The target is the ribonuclease P protein component from Actinomycetota, possibly a single domain of it.

Target sequence: MRRGPITVTWLAGDPAEPPRVAYAIGRRAGGAVVRNRIRRRLRAITREVGAQLRPGAYLFGATAAAASLSYGDLRATVCQALDALHRP

Starting nanobody (the binder; both chains are numbered sequentially): EVQLVESGGGLVQPGGSLRLSCAASGRTSSIEYMGWFRQAPGQEREFVALIRWRGSRADYSDSAKGRFTISRDNAKNTVYLQMNSLKPEDTGVYFCAALARGRELDIYWGQGTQVTVSS

This is the structural model for those sequences.
Amino acid sequence: MRRGPITVTWLAGDPAEPPRVAYAIGRRAGGAVVRNRIRRRLRAITREVGAQLRPGAYLFGATAAAASLSYGDLRATVCQALDALHRP
Amino acid sequence: EVQLVESGGGLVQPGGSLRLSCAASGRTSSIEYMGWFRQAPGQEREFVALIRWRGSRADYSDSAKGRFTISRDNAKNTVYLQMNSLKPEDTGVYFCAALARGRELDIYWGQGTQVTVSS
Repeated sequence: MRRGPITVTWLAGDPAEPPRVAYAIGRRAGGAVVRNRIRRRLRAITREVGAQLRPGAYLFGATAAAASLSYGDLRATVCQALDALHRP
Repeated sequence: EVQLVESGGGLVQPGGSLRLSCAASGRTSSIEYMGWFRQAPGQEREFVALIRWRGSRADYSDSAKGRFTISRDNAKNTVYLQMNSLKPEDTGVYFCAALARGRELDIYWGQGTQVTVSS
């Protein structure tokens, strides 16, 4: 699932285990400082919306454009991607 | 920390097959998932397939479903990607990924192996 500069993939997992999140931020998204900032912000967002996550592994990817979004716009983008990913 | 080494890439004709291998070493006991991503020139790295390291669940991208099969050999710490019915649009560098338990789910990447589908 892609929404703007964000991609998300979900692999369903054991319902007895909590959901887990991984961040696949490649070098095209920027240097190490920029990639760590994107990762940190995505981590904060996924913590805020954790109740919406289903069991399994979520893999988030981002392009360089993600570094240009405000925190609020990034959060909205993530929520839109999760909604689209899990829409019946 | 986990080290990943891919092999099996090459040049094939459209309709052909390749089998990629990825051997993991280091702290492999923490691996929860292994999988494959690919990157064509000028494109972003895209998800291809992912398999749980314990259990049998695997997921595929839409472009891989029906043509690619991911499998594993836990005794060898190796994941495989069988690629059938290859198309020119499958051309790219294929990266192995391991998702390992740490404070969160950490990603480790291999160096990549080139797959070229061309007549």

All structures and binding outcomes here are predictions drawn from modeled interfaces, not measurements.

The first step makes the change E104D in the binder's CDR3, where the glutamate rests against target Y23 and forms a salt bridge with target R43. E104D is expected to leave binding as is. The aspartate keeps both interactions, which suggests that the shorter acid reaches far enough. The starting design remains the incumbent, the best design so far.

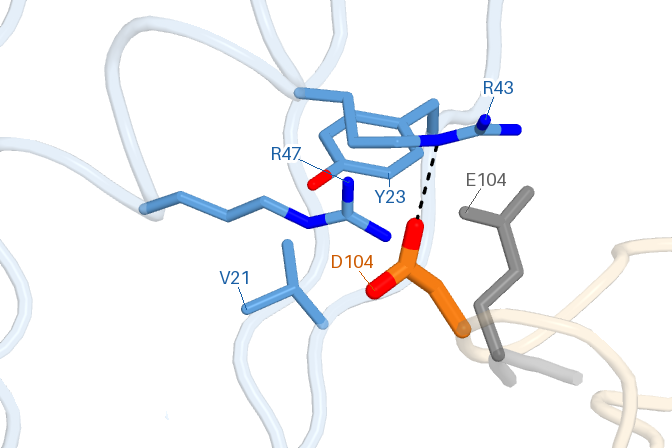
E104D is shown with target V21, Y23, R43 and R47, with the old side chain gray, the new one orange and the target's residues blue. Throughout, dashed lines are the polar contacts of just the one model drawn; the text follows the consensus of the predictions, so the two can differ.

The next step combines Y33T in CDR1, L50Q in CDR2 and L99I in CDR3. Binder Y33 touches target L11 and A57, L50 also touches L11, and L99 meets target A22. From what the model says, the combination likely diminishes binding sharply. The variant cannot be placed reliably, so its contacts are unknown. Putting polar side chains around the target's hydrophobic L11 is a plausible cause, though L99I may contribute. The incumbent stays.

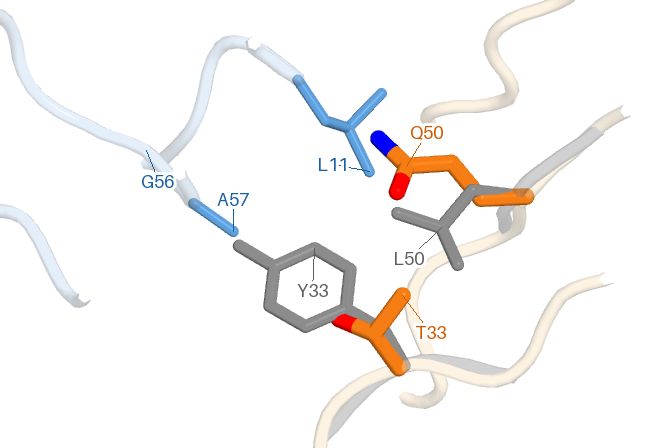
L50Q and Y33T are overlaid on the incumbent's pose beside target L11, G56 and A57.

S56T alters a CDR2 serine that has no lasting contact with the target. Applied to the incumbent, it is predicted to be binding-neutral. The threonine also stays clear of the target, while the neighboring binder R57 loses its contact with target L11, apparently at little cost. The change is not kept.

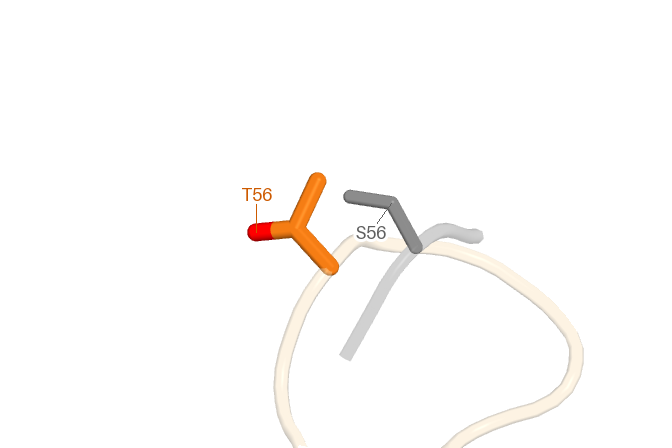
S56T is shown with no target residue near enough to draw.

Y33K and E104D are then tested together, replacing the tyrosine on target L11 and A57 and the glutamate on target Y23 and R43. The variant's predicted affinity is far lower than the incumbent's, and no dependable binding arrangement emerges. Because E104D alone is neutral, the lysine is the likely cause: it would bring a charge onto a nonpolar patch. The pair is discarded.

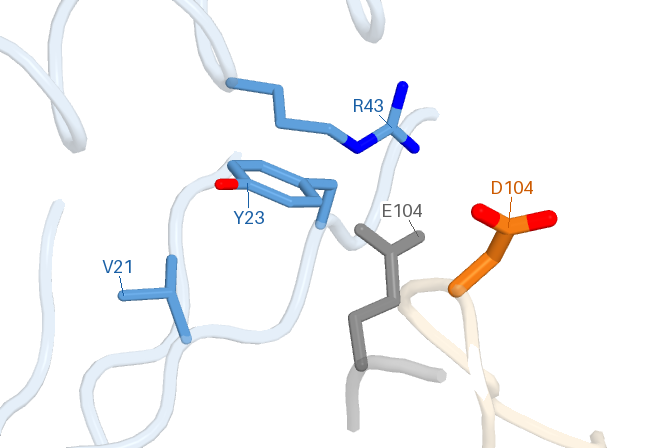
E104D is overlaid on the incumbent's pose beside target V21, Y23 and R43.

D59K reverses the charge of a CDR2 residue that lies against target L11. Modeled affinity after D59K stands above that of the incumbent. The lysine touches target T9 as well as L11 and hydrogen-bonds to the backbone of target W10. Its long aliphatic stem probably suits this strand better than a short carboxylate does, and its amine can donate a hydrogen bond to a backbone carbonyl. This variant becomes the incumbent.

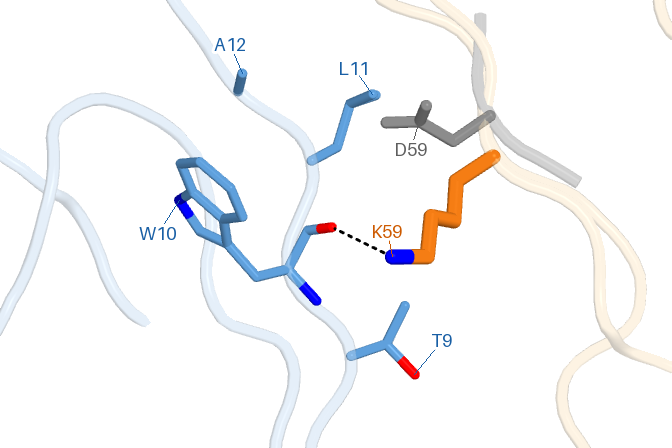
D59K is shown with target T9, W10, L11 and A12.

The following step pairs A100V with E104D in CDR3. Binder A100 makes no persistent contact, while E104 lies against target Y23 and R43 and forms a salt bridge with the latter. The double mutant shows enhanced predicted binding. V100 stays off the target, and D104 only grazes target V21, Y23, R43 and R47. Binder L105 gains contact with target V21, and binder E32 loses a salt bridge to target R20. The valine may help shape the loop, but it is never tested alone. Both changes are carried forward.

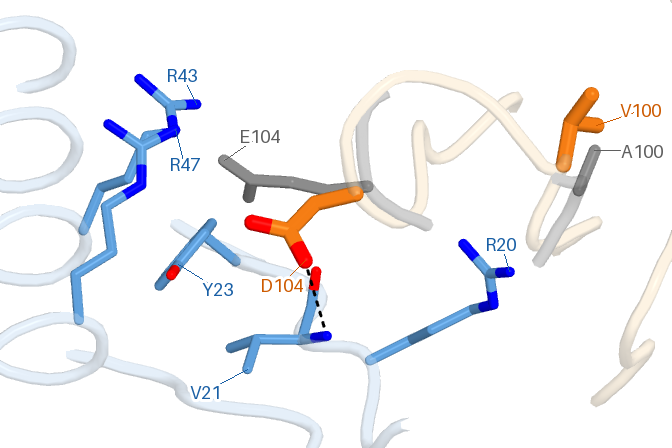
E104D and A100V are shown with target R20, V21, Y23, R43 and R47.

Y33F comes next, with R57K and A58Y in CDR2. Binder Y33 covers target L11 and A57, R57 hydrogen-bonds to the backbone of target G13, and A58 brushes L11. The set is expected to weaken binding. F33 retains the tyrosine's contacts, K57 leans on target L11 in place of the hydrogen bond, and Y58 remains marginal. The lost bond may matter, but the three effects cannot be separated. The incumbent is unchanged.

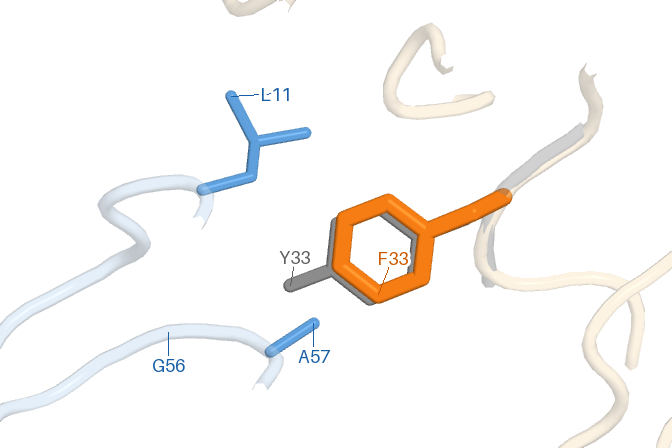
Y33F is shown with target L11, G56 and A57.

Another step joins Y33I, R57T and R103D. The first two again replace the ring on target L11 and A57 and the arginine bonded to target G13; R103, in CDR3, sits near the like charge of target R47. The model indicates that the trio likely has little effect on binding. I33 and T57 both touch target L11, and the backbone of D103 hydrogen-bonds to target R20. Binder R52 gains packing and a hydrogen bond at L11, and binder E44 pairs with target R28, but binder L50 and K59 lose packing on the L11 strand. Gains and losses may cancel, and an aromatic ring at position 33 appears dispensable. None of the changes is kept.

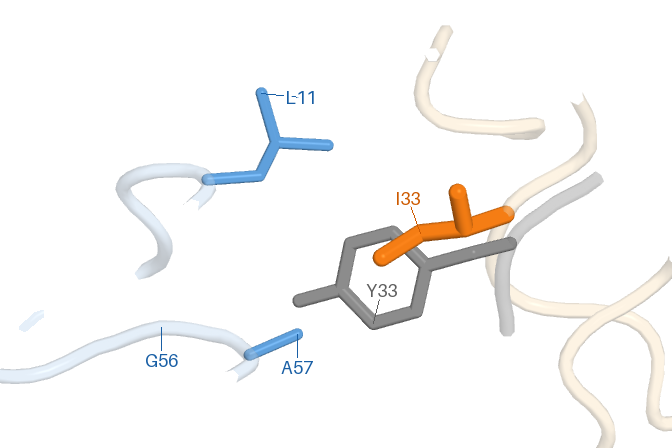
Y33I is shown with target L11, G56 and A57.

D104Y replaces the aspartate that skims target V21, Y23, R43 and R47. Applied to the incumbent, it is predicted to disfavor binding. The tyrosine settles against target R43, yet this seems a poor trade for a negative charge near the target's arginines, where both glutamate and aspartate are accommodated. D104 is retained.

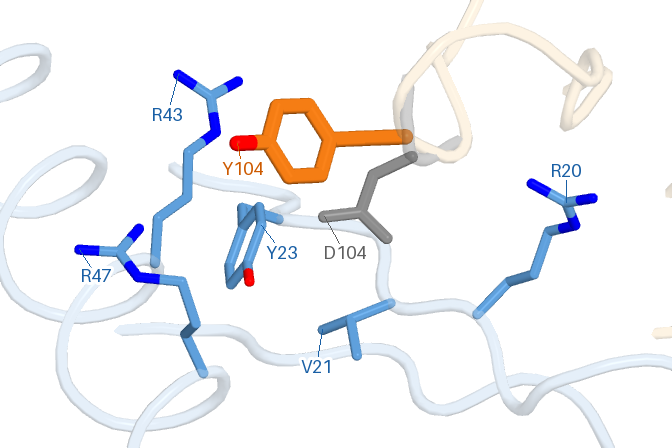
D104Y is shown with target R20, V21, Y23, R43 and R47.

R52K in CDR2 is combined with L99I. Binder R52 lies against target D14, and L99 against target A22. This variant has a much lower computed affinity than the incumbent. K52 makes only glancing contact with target L11, I99 meets target L59 instead of A22, and binder K59 slips off L11. Both substitutions are conservative, but losing a flat guanidinium group or moving a branch point could disturb a close fit. Neither is isolated, and neither is kept.

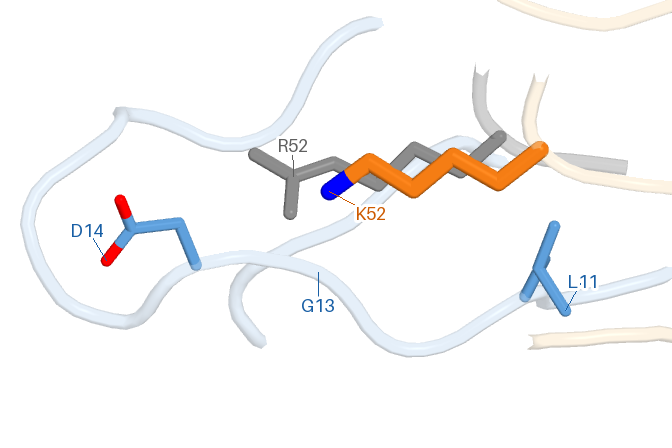
R52K is shown with target L11, G13 and D14.

K59D and R103G replace the lysine on target T9 and L11 and the arginine near target R47. Predicted affinity after these changes stands far below the incumbent's. D59 touches L11 but not T9, and G103 scarcely reaches target R20. The result agrees with the earlier preference for lysine over aspartate at binder position 59, although glycine may add to the loss by loosening CDR3. The incumbent stands.

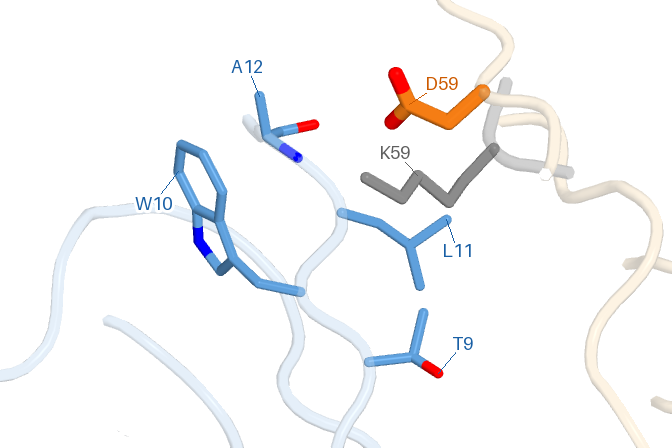
K59D is shown with target T9, W10, L11 and A12.

K59D is then tried with S29F in CDR1 and S56T. Neither serine has a steady partner on the target, whereas binder K59 spans target T9 and L11. Modeled binding of this mutant is greatly diminished. F29 and T56 stay out of contact, and D59 merely brushes target L11 and A12. The binder shifts: its Y33 leaves target L11 and its E44 leaves target R28, while its D104 gains target Y23. The aspartate is again the likeliest cause, though S29F is untested alone. The variant is dropped.

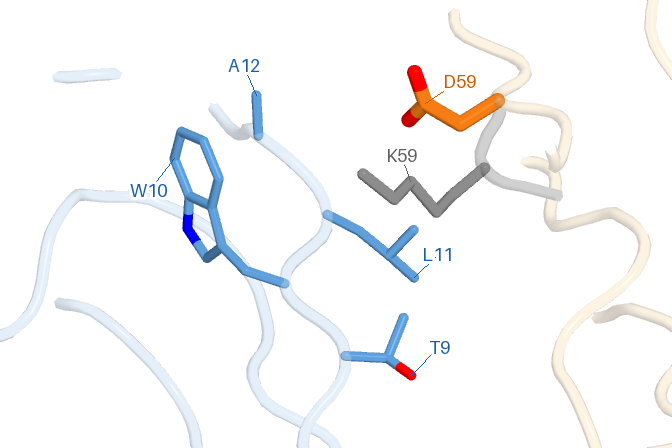
K59D is shown with target T9, W10, L11 and A12.

The next step makes K59V, at the same site on target T9 and L11, and R101D, at a CDR3 arginine in slight contact with target R20. The pair is expected to leave binding about where it is. V59 keeps both contacts, and D101 forms a salt bridge with R20. Binder F47 also gains target L59, and binder D104 gains target Y23. Binder position 59 may need nonpolar surface more than positive charge, or the new salt bridge may offset a loss there. The incumbent is retained.

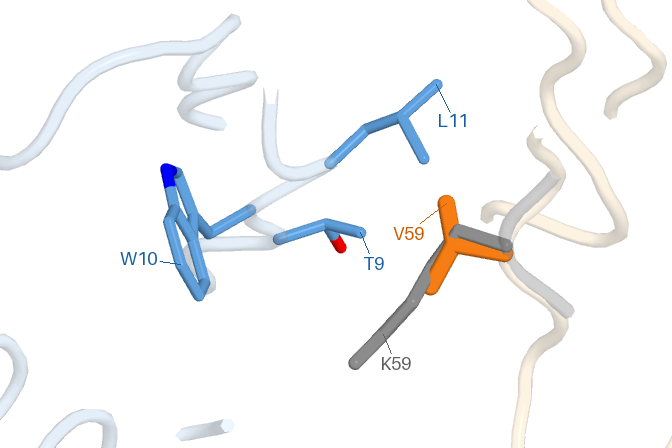
K59V is shown with target T9, W10 and L11.

Y33F returns alongside R101M and L105W in CDR3. Binder Y33 contacts target L11 and A57, and R101 grazes target R20. L105 lies along target R20, V21 and A22, sharing a backbone hydrogen bond with V21. According to the model, these changes likely diminish binding severely, and the variant has no reliable placement. Tryptophan may be too bulky for a site where the two backbones meet, though the other changes could share responsibility. All three are discarded.

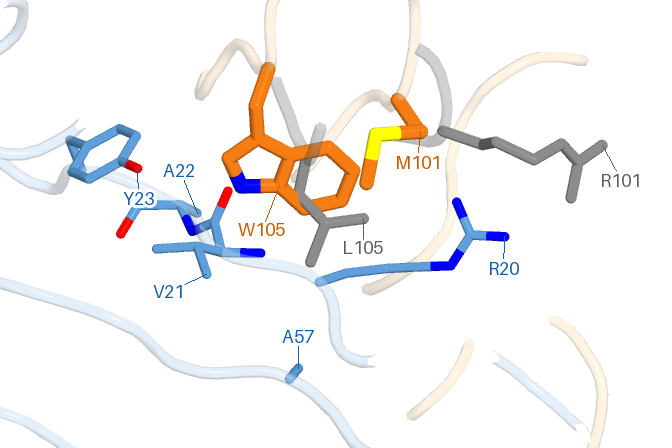
L105W and R101M are shown with target R20, V21, A22, Y23 and A57.

Y33W is tested with I51R in CDR2 and R103G. Binder Y33 sits on target L11 and A57, I51 lightly touches L11, and R103 is close to target R47. On the incumbent, the set is predicted to disfavor binding. W33 keeps L11 but loses A57, and neither R51 nor G103 holds a contact, although binder R57 gains a hydrogen bond to the backbone of target A12. The larger ring adds no partner, but the contacts do not identify a cause. The incumbent stays.

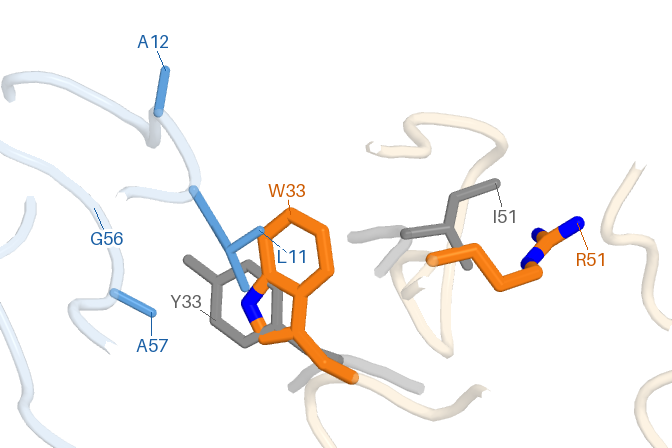
Y33W and I51R are shown with target L11, A12, G56 and A57.

Y33E, D104T and L105V together replace the tyrosine on target L11 and A57, the aspartate near target R43 and R47, and the leucine along target R20 to A22. The variant's expected affinity is far lower than the incumbent's, and its position on the target is uncertain. A charge beside L11, the loss of an acid near arginines and a shorter side chain at binder position 105 could each contribute. None is carried forward.

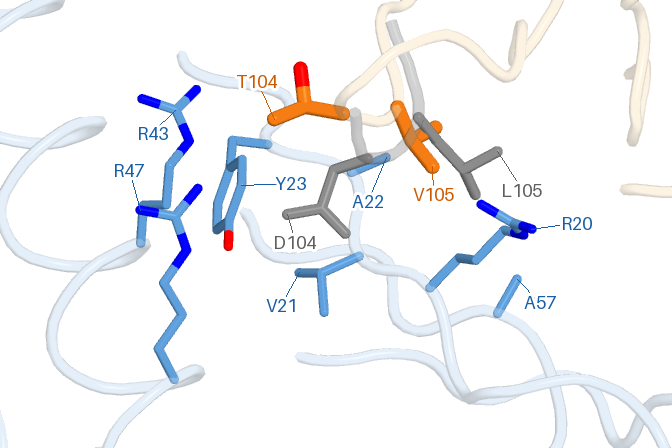
L105V and D104T are overlaid on the incumbent's pose beside target R20, V21, A22, Y23, R43, R47 and A57.

Y33V and L50F alter residues that both touch target L11, with Y33 also reaching target A57. Computed affinity after this pair stands above that of the incumbent. V33 keeps L11, and F50 contacts target T9 and L59. Binder R52 gains L11, and binder D104 gains target R20. Binder K59 trades its packing on T9 and L11 for a hydrogen bond to the target W10 backbone, and binder L99 leaves target A22. The smaller valine may make room for the phenyl ring to cover the target's strands, so the benefit could depend on both changes. The variant becomes the incumbent.

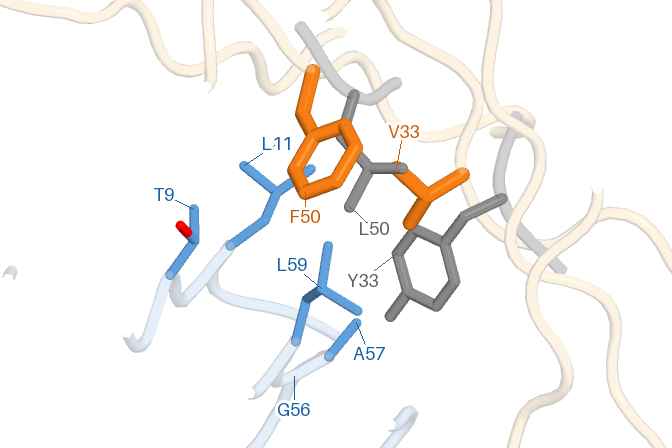
Y33V and L50F are shown with target T9, L11, G56, A57 and L59.

A58T is then combined with G102N and I107V in CDR3. Binder A58 skims target L11, G102 has no stable contact, and I107 rests on target A24 and L59. Predicted binding of the triple mutant is enhanced. T58 remains peripheral, N102 stays off the target, and V107 keeps only A24, while binder F50 adds target L11. Replacing glycine may stiffen the loop, but the contacts do not clearly explain the gain. All three changes are kept.

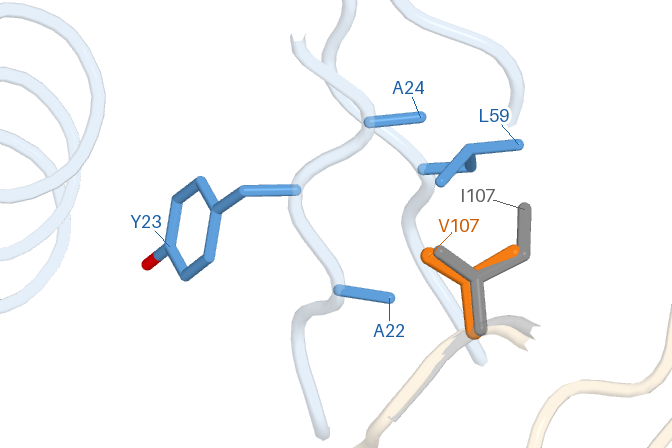
I107V is shown with target A22, Y23, A24 and L59.

This variant is the best design overall. It carries Y33V, L50F, A58T, D59K, A100V, G102N, E104D and I107V, and is predicted to bind far better than the starting design, through a confidently modeled interface.

Final sequence: EVQLVESGGGLVQPGGSLRLSCAASGRTSSIEVMGWFRQAPGQEREFVAFIRWRGSRTKYSDSAKGRFTISRDNAKNTVYLQMNSLKPEDTGVYFCAALVRNRDLDVYWGQGTQVTVSS

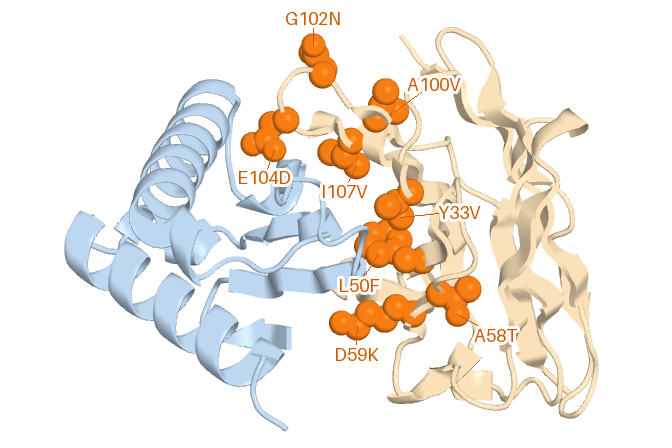
The final complex is shown with the target pale blue, the binder pale orange and side chains that differ from the start as orange spheres.

The predictions favor a binder that covers the target's exposed strands with nonpolar side chains. Around target T9, L11 and L59, they favor a small aliphatic residue at binder position 33 paired with phenylalanine at 50, supported by framework F37 and F47. Binder R52 and R57 cover target L11 to G13, and lysine at binder position 59 bonds to the target W10 backbone. Along target R20 to A24, the favored CDR3 has an acid at 104, leucine at 105 with its backbone bonded to target V21, and a modest aliphatic residue at 107. Framework E44 adds a salt bridge to target R28.

The predictions argue most clearly against lysine at binder position 33, aspartate at 59 and tyrosine at 104. With less certainty, because the changes come in groups, they also disfavor glutamate at 33, polar replacements at 33 and 50 together, isoleucine at 99, glycine at 103, and tryptophan or valine in place of L105.